# Supplementary Note: Sequence changes in a helical minibinder against a bacterial RAMA domain

A tryptophan is the most distinctive residue of this site. It is a broad aromatic surface on a target helix, with leucine and arginine side chains nearby and a strand and loops that offer backbone atoms for hydrogen bonding. The target is a RAMA domain-containing protein from Alphaproteobacteria, and the sequence shown may be one domain of it. The binder is a 93-residue helical minibinder.

Structures and binding effects alike are computational predictions; no experimental measurement informs them.

Target sequence: MLYSPNRRWRAKVRADGTLITDDFKGSIHQVGAHVQGAPACNGWQFWCVNVEGRLVPIDFLRQKLRAGMN

Starting binder sequence: MSVKQIVDQARAVLEPVLKSPEGKFSSSILLSVLNDELQYGELEPLTIRLARRLVREFKILRSLTSPRARRRRVRRIRRILDRYEAEDEALNQ

Predicted complex (target, then binder):
């Protein structure tokens, strides 16, 4: 489950890395833009995962992958 | 991203994806990264081929319900990773 930074919106992560909220489905960018009613969104900086009660942007996880860290 | 980076990351999530929600989450993040790289990245041809193949293969793996089918797919993906790593090493000589 991913959350917006203010916890206002939630999205489930699909197997292929796309997100879904209610009936809307798309990339992390498209779903982020959709919930905000905006034309675009940087989903890496918008969506967060809950790690032991703290919200961590998923960009942190992407950076760990690119650096070869798990 | 390089072939080596992709291979290393795919290997790291390959077993966990079957065993835990954290592994499933990590594989989904990997696929999000690969899809972005394919759309916006400047990848070498071999890296493009690997990324496209892995997106397809992990999607199939996540759809399988039989433990036996899952193990066969894991072995298949591992062989794919080995082949691309070897081909990449040969090209960089």
């Amino acid at each position: 489950m991913l959350y917006s930074p203010n916890r206002r919106w939630r999205a489930k992560v699909r197997a292929d890395g796309t997100l879904i909220t209610d009936d809307f489905k798309g990339s992390i960018h498209q779903v982020g833009a959709h919930v905000q009613g905006a034309p675009a969104c940087n989903g890496w900086q918008f969506w967060c995962v809950n790690v032991e009660g703290r919200l961590v942007p998923i960009d942190f996880l992407r950076q760990k992958l690119r650096a070869g860290m798990n | 991203m390089s072939v080596k980076q992709i291979v290393d990351q795919a290997r790291a999530v390959l077993e966990p994806v079957l065993k835990s929600p954290e592994g499933k989450f990590s594989s989904s993040i990997l696929l999000s990264v690969l899809n972005d790289e394919l759309q916006y990245g400047e990848l070498e041809p071999l890296t493009i081929r690997l990324a496209r193949r892995l997106v397809r293969e992990f999607k199939i793996l996540r759809s399988l319900t039989s433990p036996r089918a899952r193990r066969r797919r894991v072995r298949r993906i591992r062989r794919i990773l080995d082949r691309y790593e070897a081909e990449d090493e040969a090209l960089n000589q």

The tryptophan is target Trp44. Binder helix 2 supplies most of the starting interface. Its Phe25 packs against target Leu2, Val13, Val49 and Leu61, its Val33 against target Trp44 and Arg62, and its Glu37 forms a salt bridge with target Arg66. Helices 1 and 3 contact the edges. Each step below is compared with the parent sequence, the best design up to that point.

## Step 1: p.Gln5Ile

Binder Gln5, on helix 1, hydrogen-bonds through its side chain to the backbone of target Arg66. The change puts a purely hydrophobic side chain there. Per the model, p.Gln5Ile probably lowers affinity for the target by a wide margin, and the parent sequence stands. The complex is no longer predicted with confidence. A likely reason is that isoleucine's side chain cannot form the hydrogen bond that glutamine makes.

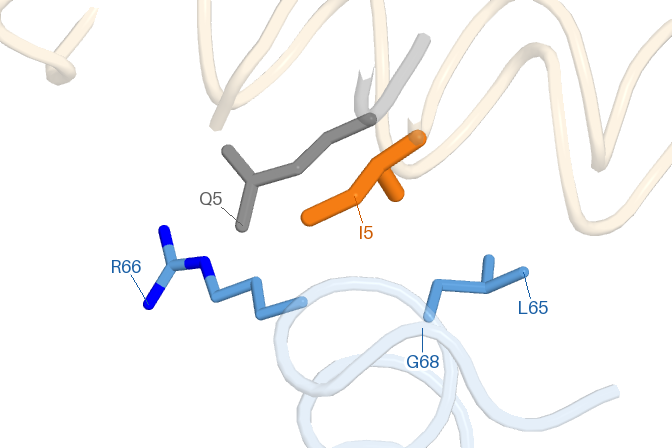
Close-up of p.Gln5Ile, with the old side chain in gray, the new one in orange and target residues Leu65, Arg66 and Gly68 in blue. Throughout, dashed lines are the polar contacts of just the one model drawn; the discussion ignores those that don't recur across predictions.

## Step 2: p.Gln9Val/p.Arg62Tyr

Binder Gln9 lies one helical turn after Gln5 and packs on target Leu65. Binder Arg62, on helix 3, packs on target Ala15. The paired change is predicted to be strongly unfavorable for binding, and it is not kept. Neither new residue has a dependable modelled position against the target. Valine is shorter than glutamine and may reach target Leu65 less well, but the two changes are not separated.

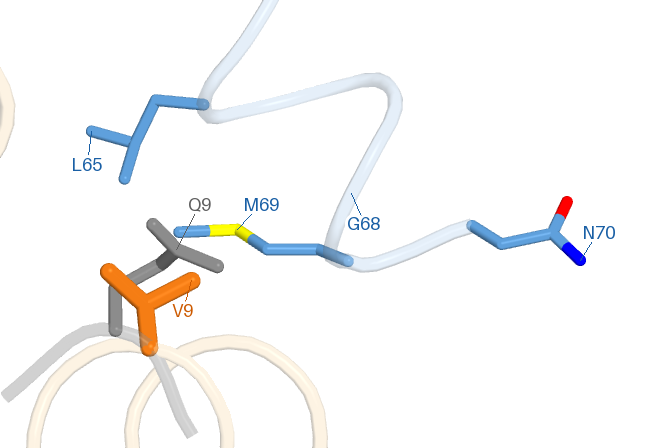
Close-up of p.Gln9Val near target residues Leu65, Gly68, Met69 and Asn70.

## Step 3: p.Gln9Phe/p.Ala12Ile

This step returns to binder Gln9 and adds Ala12, a small helix 1 residue only marginally in contact with target Asn70. Both replacements are larger and hydrophobic. Summary for p.Gln9Phe/p.Ala12Ile: a large predicted setback, so the parent sequence is unchanged. The model loses its confident placement of the binder. Added bulk at this edge may be hard to accommodate, though which residue matters more is unknown.

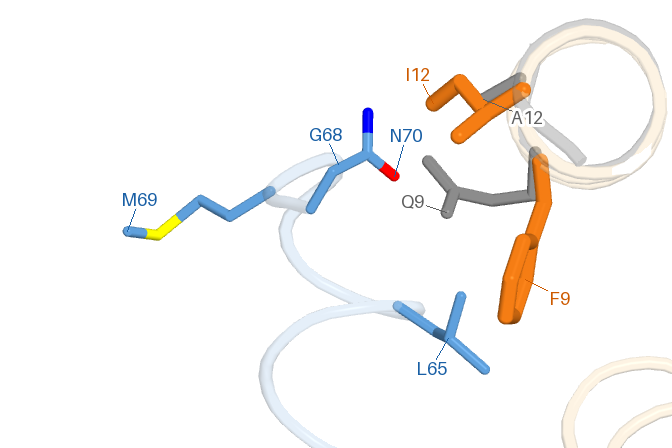
Close-up of p.Gln9Phe/p.Ala12Ile laid onto the parent pose, with target residues Leu65, Gly68, Met69 and Asn70.

## Step 4: p.Gln9Met/p.Leu31Ile/p.Val33Ile

Binder Gln9 packs on target Leu65, Leu31 on target Asp16, and Val33 on target Trp44 and Arg62. Per the model, the triple change probably boosts affinity for the target, and by a large amount; it becomes the parent sequence. Met9 now packs on target Arg66 as well as Leu65, while Ile31 and Ile33 keep the contacts of their predecessors. Some contacts made by binder Ser28 and Ile29 disappear. Greater hydrophobic contact may contribute, but the gain belongs to the set.

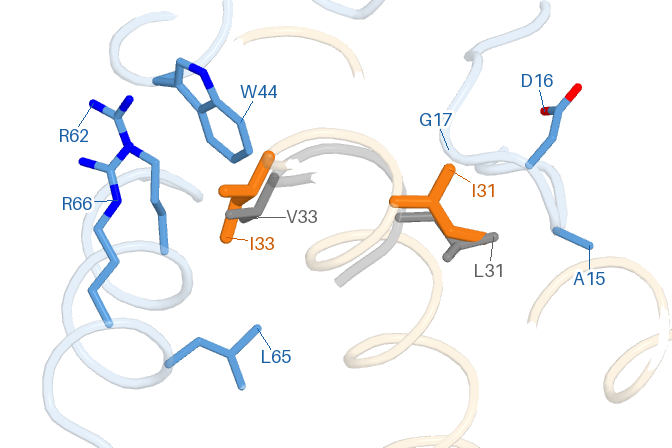
Close-up of p.Leu31Ile/p.Val33Ile near target residues Ala15, Asp16, Gly17, Trp44, Arg62, Leu65 and Arg66.

## Step 5: p.Ala12Glu/p.Ser28Arg/p.Ile33Leu

In the parent sequence, the backbone of binder Ala12 hydrogen-bonds to target Asn70. The Ser28 side chain hydrogen-bonds to the backbone of target Arg14, and Ile33 packs on target Trp44 and Arg62. The triple change is predicted to be strongly unfavorable for binding and is dropped. No reliable interface remains in the model. Arginine at position 28 brings bulk and positive charge close to target Arg14, a plausible but unisolated problem.

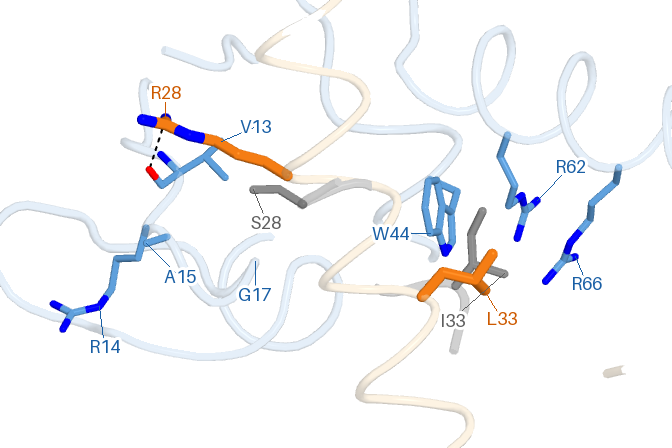
Close-up of p.Ser28Arg/p.Ile33Leu near target residues Val13, Arg14, Ala15, Gly17, Trp44, Arg62 and Arg66.

## Step 6: p.Ser28Ala/p.Ile33Leu

The same two helix 2 positions change again, with the small alanine replacing binder Ser28 and its hydrogen bond to the backbone of target Arg14. Summary for p.Ser28Ala/p.Ile33Leu: a large predicted setback, and the parent sequence carries on. Leu33 still packs on target Trp44 and Arg62 and adds target Arg66, but Ala28 makes only slight contact with target Val13 and Gly17. Losing the serine hydroxyl probably hurts, although Leu33 may share the blame.

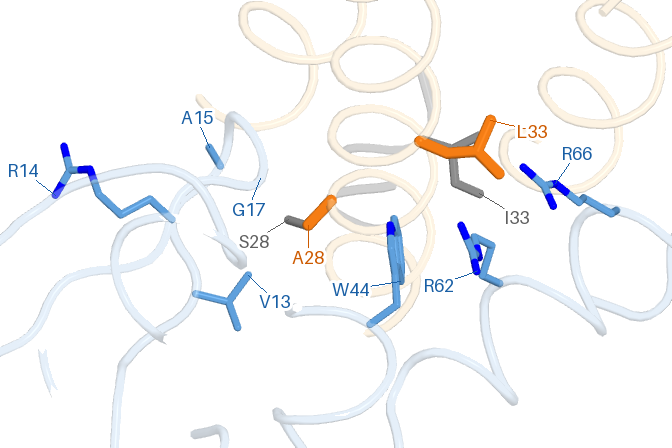
Close-up of p.Ser28Ala/p.Ile33Leu near target residues Val13, Arg14, Ala15, Gly17, Trp44, Arg62 and Arg66.

## Step 7: p.Ser26Asn/p.Ile33Val/p.Ala69Glu

Binder Ser26 hydrogen-bonds to target Asn70, and Ile33 packs on target Trp44 and Arg62. Ala69, on helix 4, has no lasting contact with the target. Per the model, the triple change probably lowers affinity for the target, this time by a moderate amount, and it is not adopted. Asn26 loses the contact with target Asn70, while Val33 still reaches target Trp44 and Arg62. Valine's smaller side chain may fill less space there, but the contacts alone do not settle the cause.

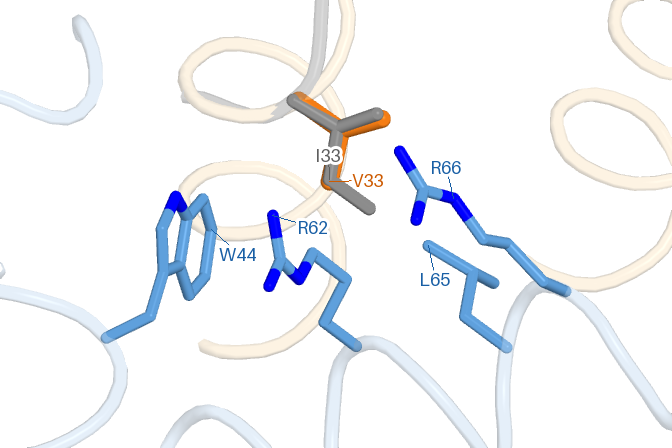
Close-up of p.Ile33Val near target residues Trp44, Arg62, Leu65 and Arg66.

## Step 8: p.Ser26Asn

Here the change at binder Ser26, the hydrogen-bonding partner of target Asn70, is made alone. It is predicted to be neutral for binding, and the parent sequence keeps serine. Asn26 gives up that hydrogen bond and only grazes target Leu65, while binder Ser28 gains one to the backbone of target Ala15. The exchange may balance out. It also suggests that the loss in Step 7 depends on Val33, Glu69 or the combination.

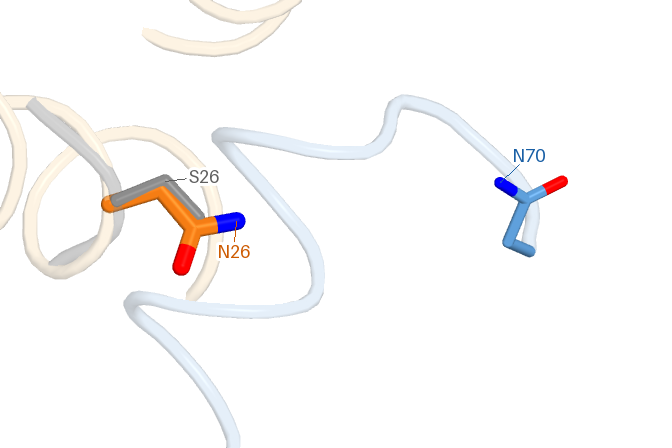
Close-up of p.Ser26Asn near target residue Asn70.

## Step 9: p.Leu30Ile/p.Ile33Ala/p.Asn35Glu

Binder Leu30 and Asn35 sit at the margin of the interface, lightly touching target Leu65 and Asp16 respectively. Ile33 is more central, packing on target Trp44 and Arg62. Summary for p.Leu30Ile/p.Ile33Ala/p.Asn35Glu: a large predicted setback, leaving the parent sequence in place. The binding arrangement becomes uncertain. Alanine removes most of the hydrophobic side chain facing target Trp44, and Glu35 adds negative charge near target Asp16; either could contribute.

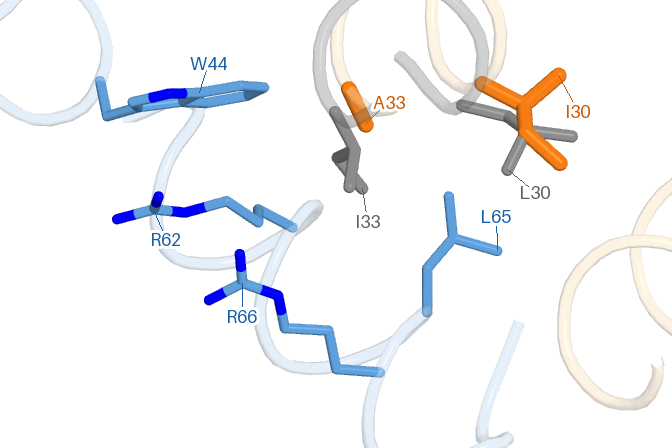
Close-up of p.Leu30Ile/p.Ile33Ala laid onto the parent pose, with target residues Trp44, Arg62, Leu65 and Arg66.

## Step 10: p.Asp8Asn

Binder Asp8 is on helix 1 and has no steady contact with the target. The change replaces its negative charge with a neutral amide. Per the model, p.Asp8Asn probably boosts affinity for the target, a clear gain, and it joins the parent sequence. Asn8 also makes no steady target contact. Binder Asp36 gains packing against target His29, but the contacts do not explain how a change at position 8 produces this.

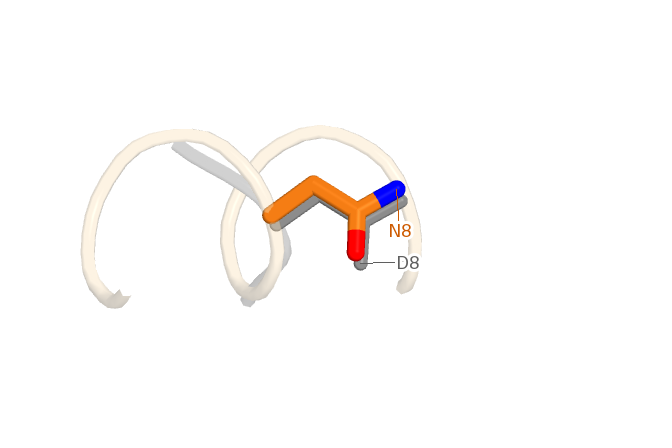
Close-up of p.Asp8Asn, where no target residue is close enough to be drawn.

## Step 11: p.Leu30Asp/p.Ile33Glu/p.Asp36Phe

Binder Leu30 lightly touches target Leu65. Ile33 packs on target Trp44, Arg62 and Leu65, and Asp36 hydrogen-bonds to target His29 and Trp44. The triple change is predicted to be strongly unfavorable for binding and is set aside. The model finds no dependable interface. The set puts charge where hydrophobic side chains pack and removes a hydrogen-bonding acid, a likely mismatch whose parts cannot be ranked.

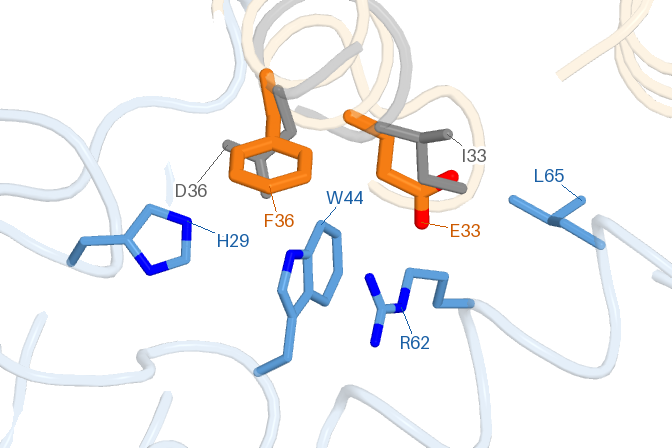
Close-up of p.Ile33Glu/p.Asp36Phe laid onto the parent pose, with target residues His29, Trp44, Arg62 and Leu65.

## Step 12: p.Met9Leu

Binder Met9 packs on target Leu65 and Arg66. Leucine is also hydrophobic, but branched and shorter in reach. Summary for p.Met9Leu: a large predicted setback, so methionine stays. Confidence in the modelled complex collapses. Because this change is made alone, it shows that hydrophobicity by itself is not enough at position 9; methionine's longer, flexible side chain may suit the site better.

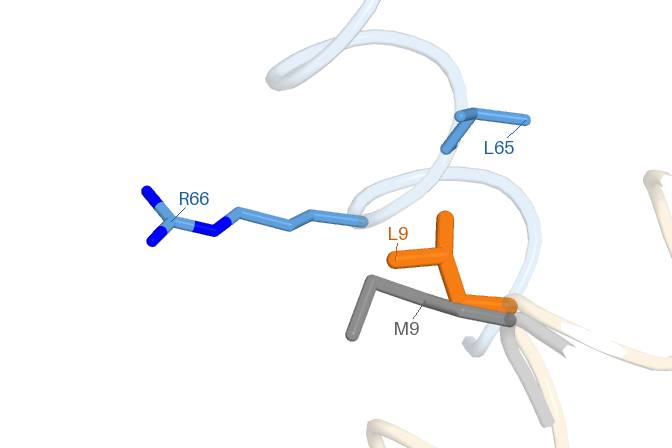
Close-up of p.Met9Leu near target residues Leu65 and Arg66.

## Step 13: p.Met9Glu/p.Phe25Tyr/p.Ile31Leu

Binder Met9 packs on target Leu65 and Arg66, Phe25 on target Leu2, Val13, Val49 and Leu61, and Ile31 on target Asp16. Per the model, the triple change probably lowers affinity for the target by a wide margin, and it goes no further. None of the new residues has a trustworthy contact. Tyrosine adds a polar hydroxyl to a ring surrounded by hydrophobic target residues, which may be costly, but the set does not isolate it.

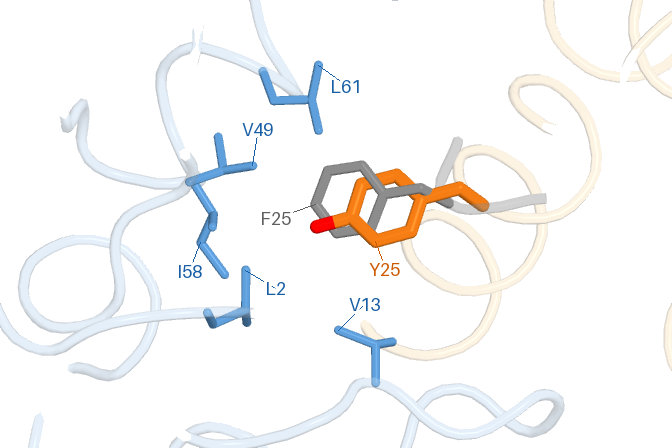
Close-up of p.Phe25Tyr near target residues Leu2, Val13, Val49, Ile58 and Leu61.

## Step 14: p.Ala12Val/p.Ile29Val/p.Arg62Leu

The backbone of binder Ala12 hydrogen-bonds to target Asn70, Ile29 packs on target Trp44 and Leu65, and Arg62 packs on target Ala15. The triple change is predicted to be strongly unfavorable for binding and is not carried forward. Val12 packs on target Gly68 and Asn70, and Leu62 keeps target Ala15, but Val29 loses target Leu65. Binder Ser26 also loses its hydrogen bond to target Asn70. The shorter side chain at position 29 may contribute.

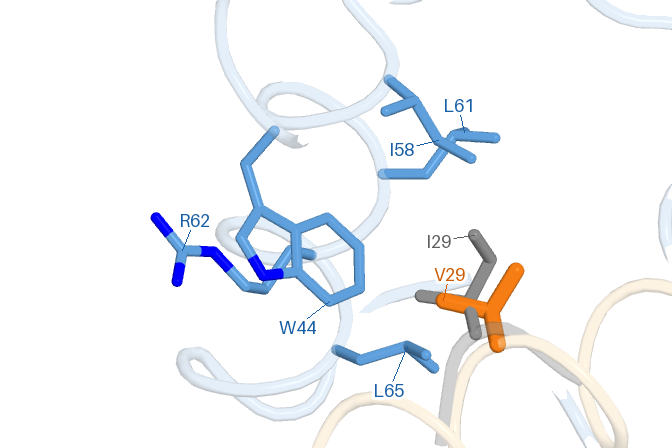
Close-up of p.Ile29Val near target residues Trp44, Ile58, Leu61, Arg62 and Leu65.

## Step 15: p.Ala12Trp/p.Ile31Asn

Binder Ala12 again offers its backbone hydrogen bond to target Asn70, and Ile31 packs on target Asp16. Summary for p.Ala12Trp/p.Ile31Asn: a large predicted setback, and the parent sequence persists. Trp12 packs on target Leu65, Gly68 and Asn70, and Asn31 gains a hydrogen bond to the backbone of target Ala15. Yet binder Phe25 loses target Leu2, Val13 and Val49. The bulky tryptophan may shift the binder, trading central contacts for peripheral ones.

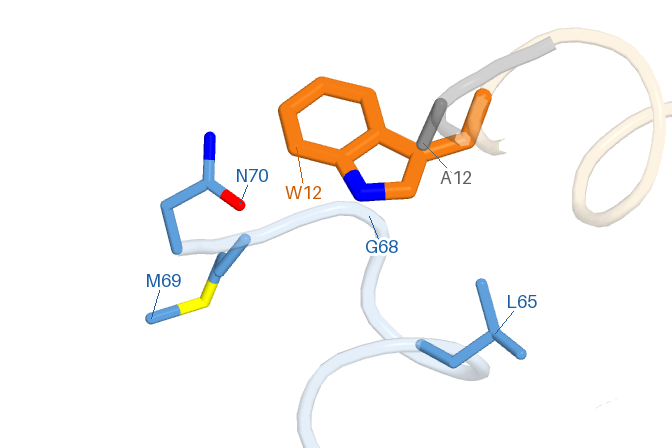
Close-up of p.Ala12Trp near target residues Leu65, Gly68, Met69 and Asn70.

## Step 16: p.Pro16Thr/p.Glu37Asn

Binder Pro16, on helix 1, lightly touches target Asn70, while Glu37 forms the salt bridge with target Arg66. Per the model, the paired change probably lowers affinity for the target substantially, and it is rejected. The predicted complex becomes unreliable. Asparagine is neutral and cannot replace glutamate's charge pairing with arginine, a likely contributor, though the effect of Thr16 is not separated.

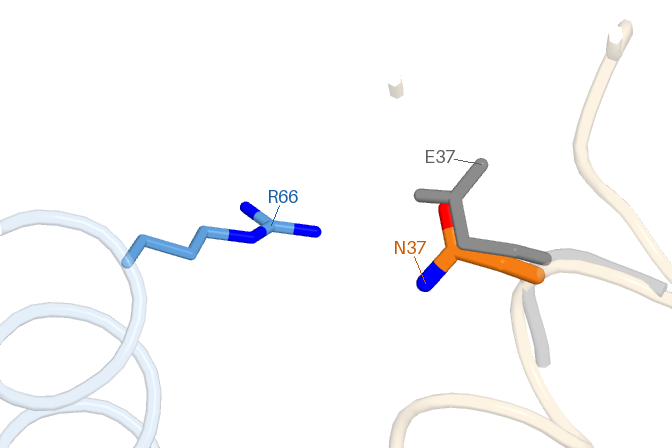
Close-up of p.Glu37Asn laid onto the parent pose, with target residue Arg66.

## Step 17: p.Met1His/p.Lys59Met

Binder Met1, at the flexible start of the chain, barely meets target Arg66. Lys59, on helix 3, packs on target Asp16. The paired change is predicted to be favorable for binding, a clear gain, and it enters the parent sequence. His1 has no steady target contact, whereas Met59 packs on both target Ala15 and Asp16. Binder Ser28 gains a hydrogen bond to the backbone of target Ala15, and Asp36 loses its packing on target His29. The wider hydrophobic contact from Met59 may help, but the two changes are untested apart.

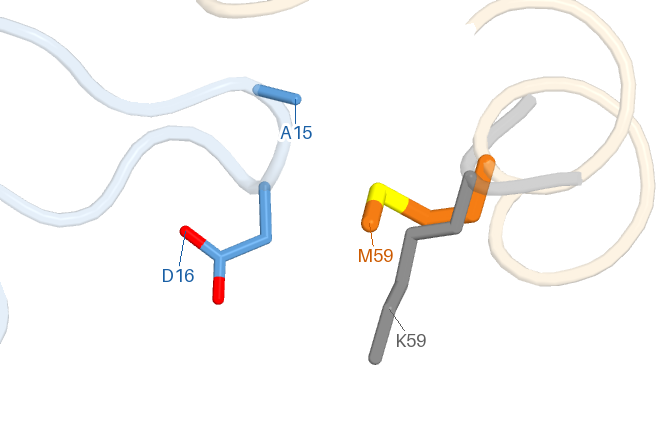
Close-up of p.Lys59Met near target residues Ala15 and Asp16.

## Step 18: p.Phe25Tyr/p.Ile29Trp/p.Met59Leu

Binder Phe25 packs on target Leu2, Val13, Val49 and Leu61, Ile29 on target Trp44 and Leu65, and Met59 on target Ala15 and Asp16. Summary for p.Phe25Tyr/p.Ile29Trp/p.Met59Leu: a large predicted setback, so none of it is retained. Trp29 spreads over target Leu2, Val13, Trp44, Ile58 and Leu61, but Tyr25 keeps only target Val13 and Leu59 only target Asp16. The large tryptophan may displace the aromatic ring at position 25.

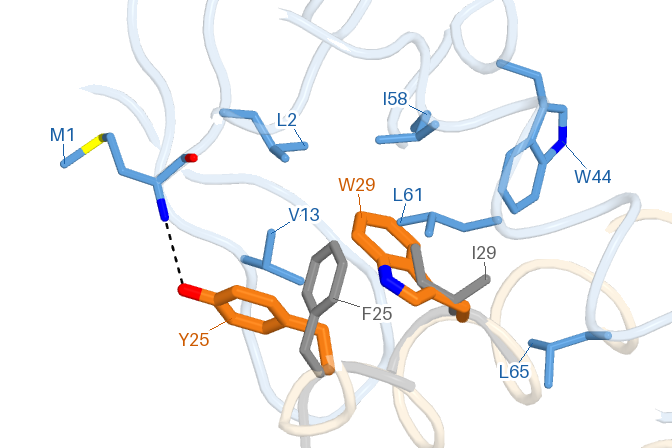
Close-up of p.Phe25Tyr/p.Ile29Trp near target residues Met1, Leu2, Val13, Trp44, Ile58, Leu61 and Leu65.

## Step 19: p.Phe25Tyr/p.Ile33Phe

Binder Phe25 occupies the hydrophobic group formed by target Leu2, Val13, Val49 and Leu61, and Ile33 packs on target Trp44, Arg62 and Leu65. Per the model, the paired change probably lowers affinity for the target by a wide margin, and the parent sequence remains as it is. Neither aromatic replacement has a confident position. The added hydroxyl at 25 and the larger ring at 33 are both plausible causes, and they are not separated.

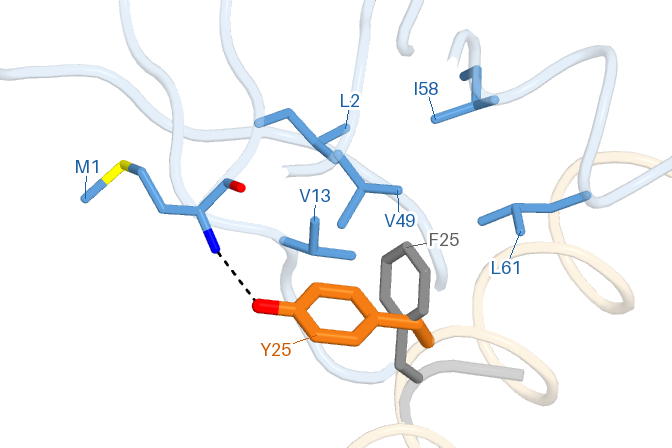
Close-up of p.Phe25Tyr near target residues Met1, Leu2, Val13, Val49, Ile58 and Leu61.

## Final design and what this target wants

The best design is the parent sequence established at Step 17. It differs from the start by p.Met1His/p.Asp8Asn/p.Gln9Met/p.Leu31Ile/p.Val33Ile/p.Lys59Met and is predicted to bind far better than the start.

Final binder sequence: HSVKQIVNMARAVLEPVLKSPEGKFSSSILISILNDELQYGELEPLTIRLARRLVREFMILRSLTSPRARRRRVRRIRRILDRYEAEDEALNQ

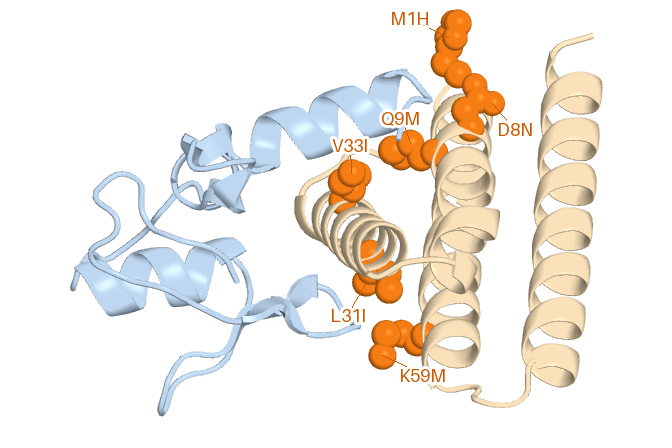
The whole final complex, with the target in pale blue, the binder in pale orange and the side chains that differ from the start as orange spheres.

The predictions favor a hydrophobic center on binder helix 2. Phenylalanine at 25 suits target Leu2, Val13, Val49 and Leu61; tyrosine appears only in sets that lose. Isoleucine at 33 suits target Trp44, Arg62 and Leu65; valine, leucine, alanine, phenylalanine and glutamate all occur in losing sets, though never alone. Isoleucine at 29 also looks preferable to valine or tryptophan, with the same reservation.

At the edge, methionine at 9 is the best-supported choice against target Leu65 and Arg66, since leucine alone is enough to lose heavily. Position 12 is best kept as alanine, because every larger residue tried there belongs to a losing set. Methionine at 59 accompanies a gain beside target Ala15 and Asp16.

Polar contacts should frame this center. Glutamine at 5 has direct support from a single change. Serine at 28, aspartate at 36 and glutamate at 37 make hydrogen bonds or a salt bridge, and their replacements fail only in company. Position 26 is more forgiving, accepting serine or asparagine. The predictions advise against charge in the hydrophobic center, bulk at position 12, and judging a change by its new contacts alone.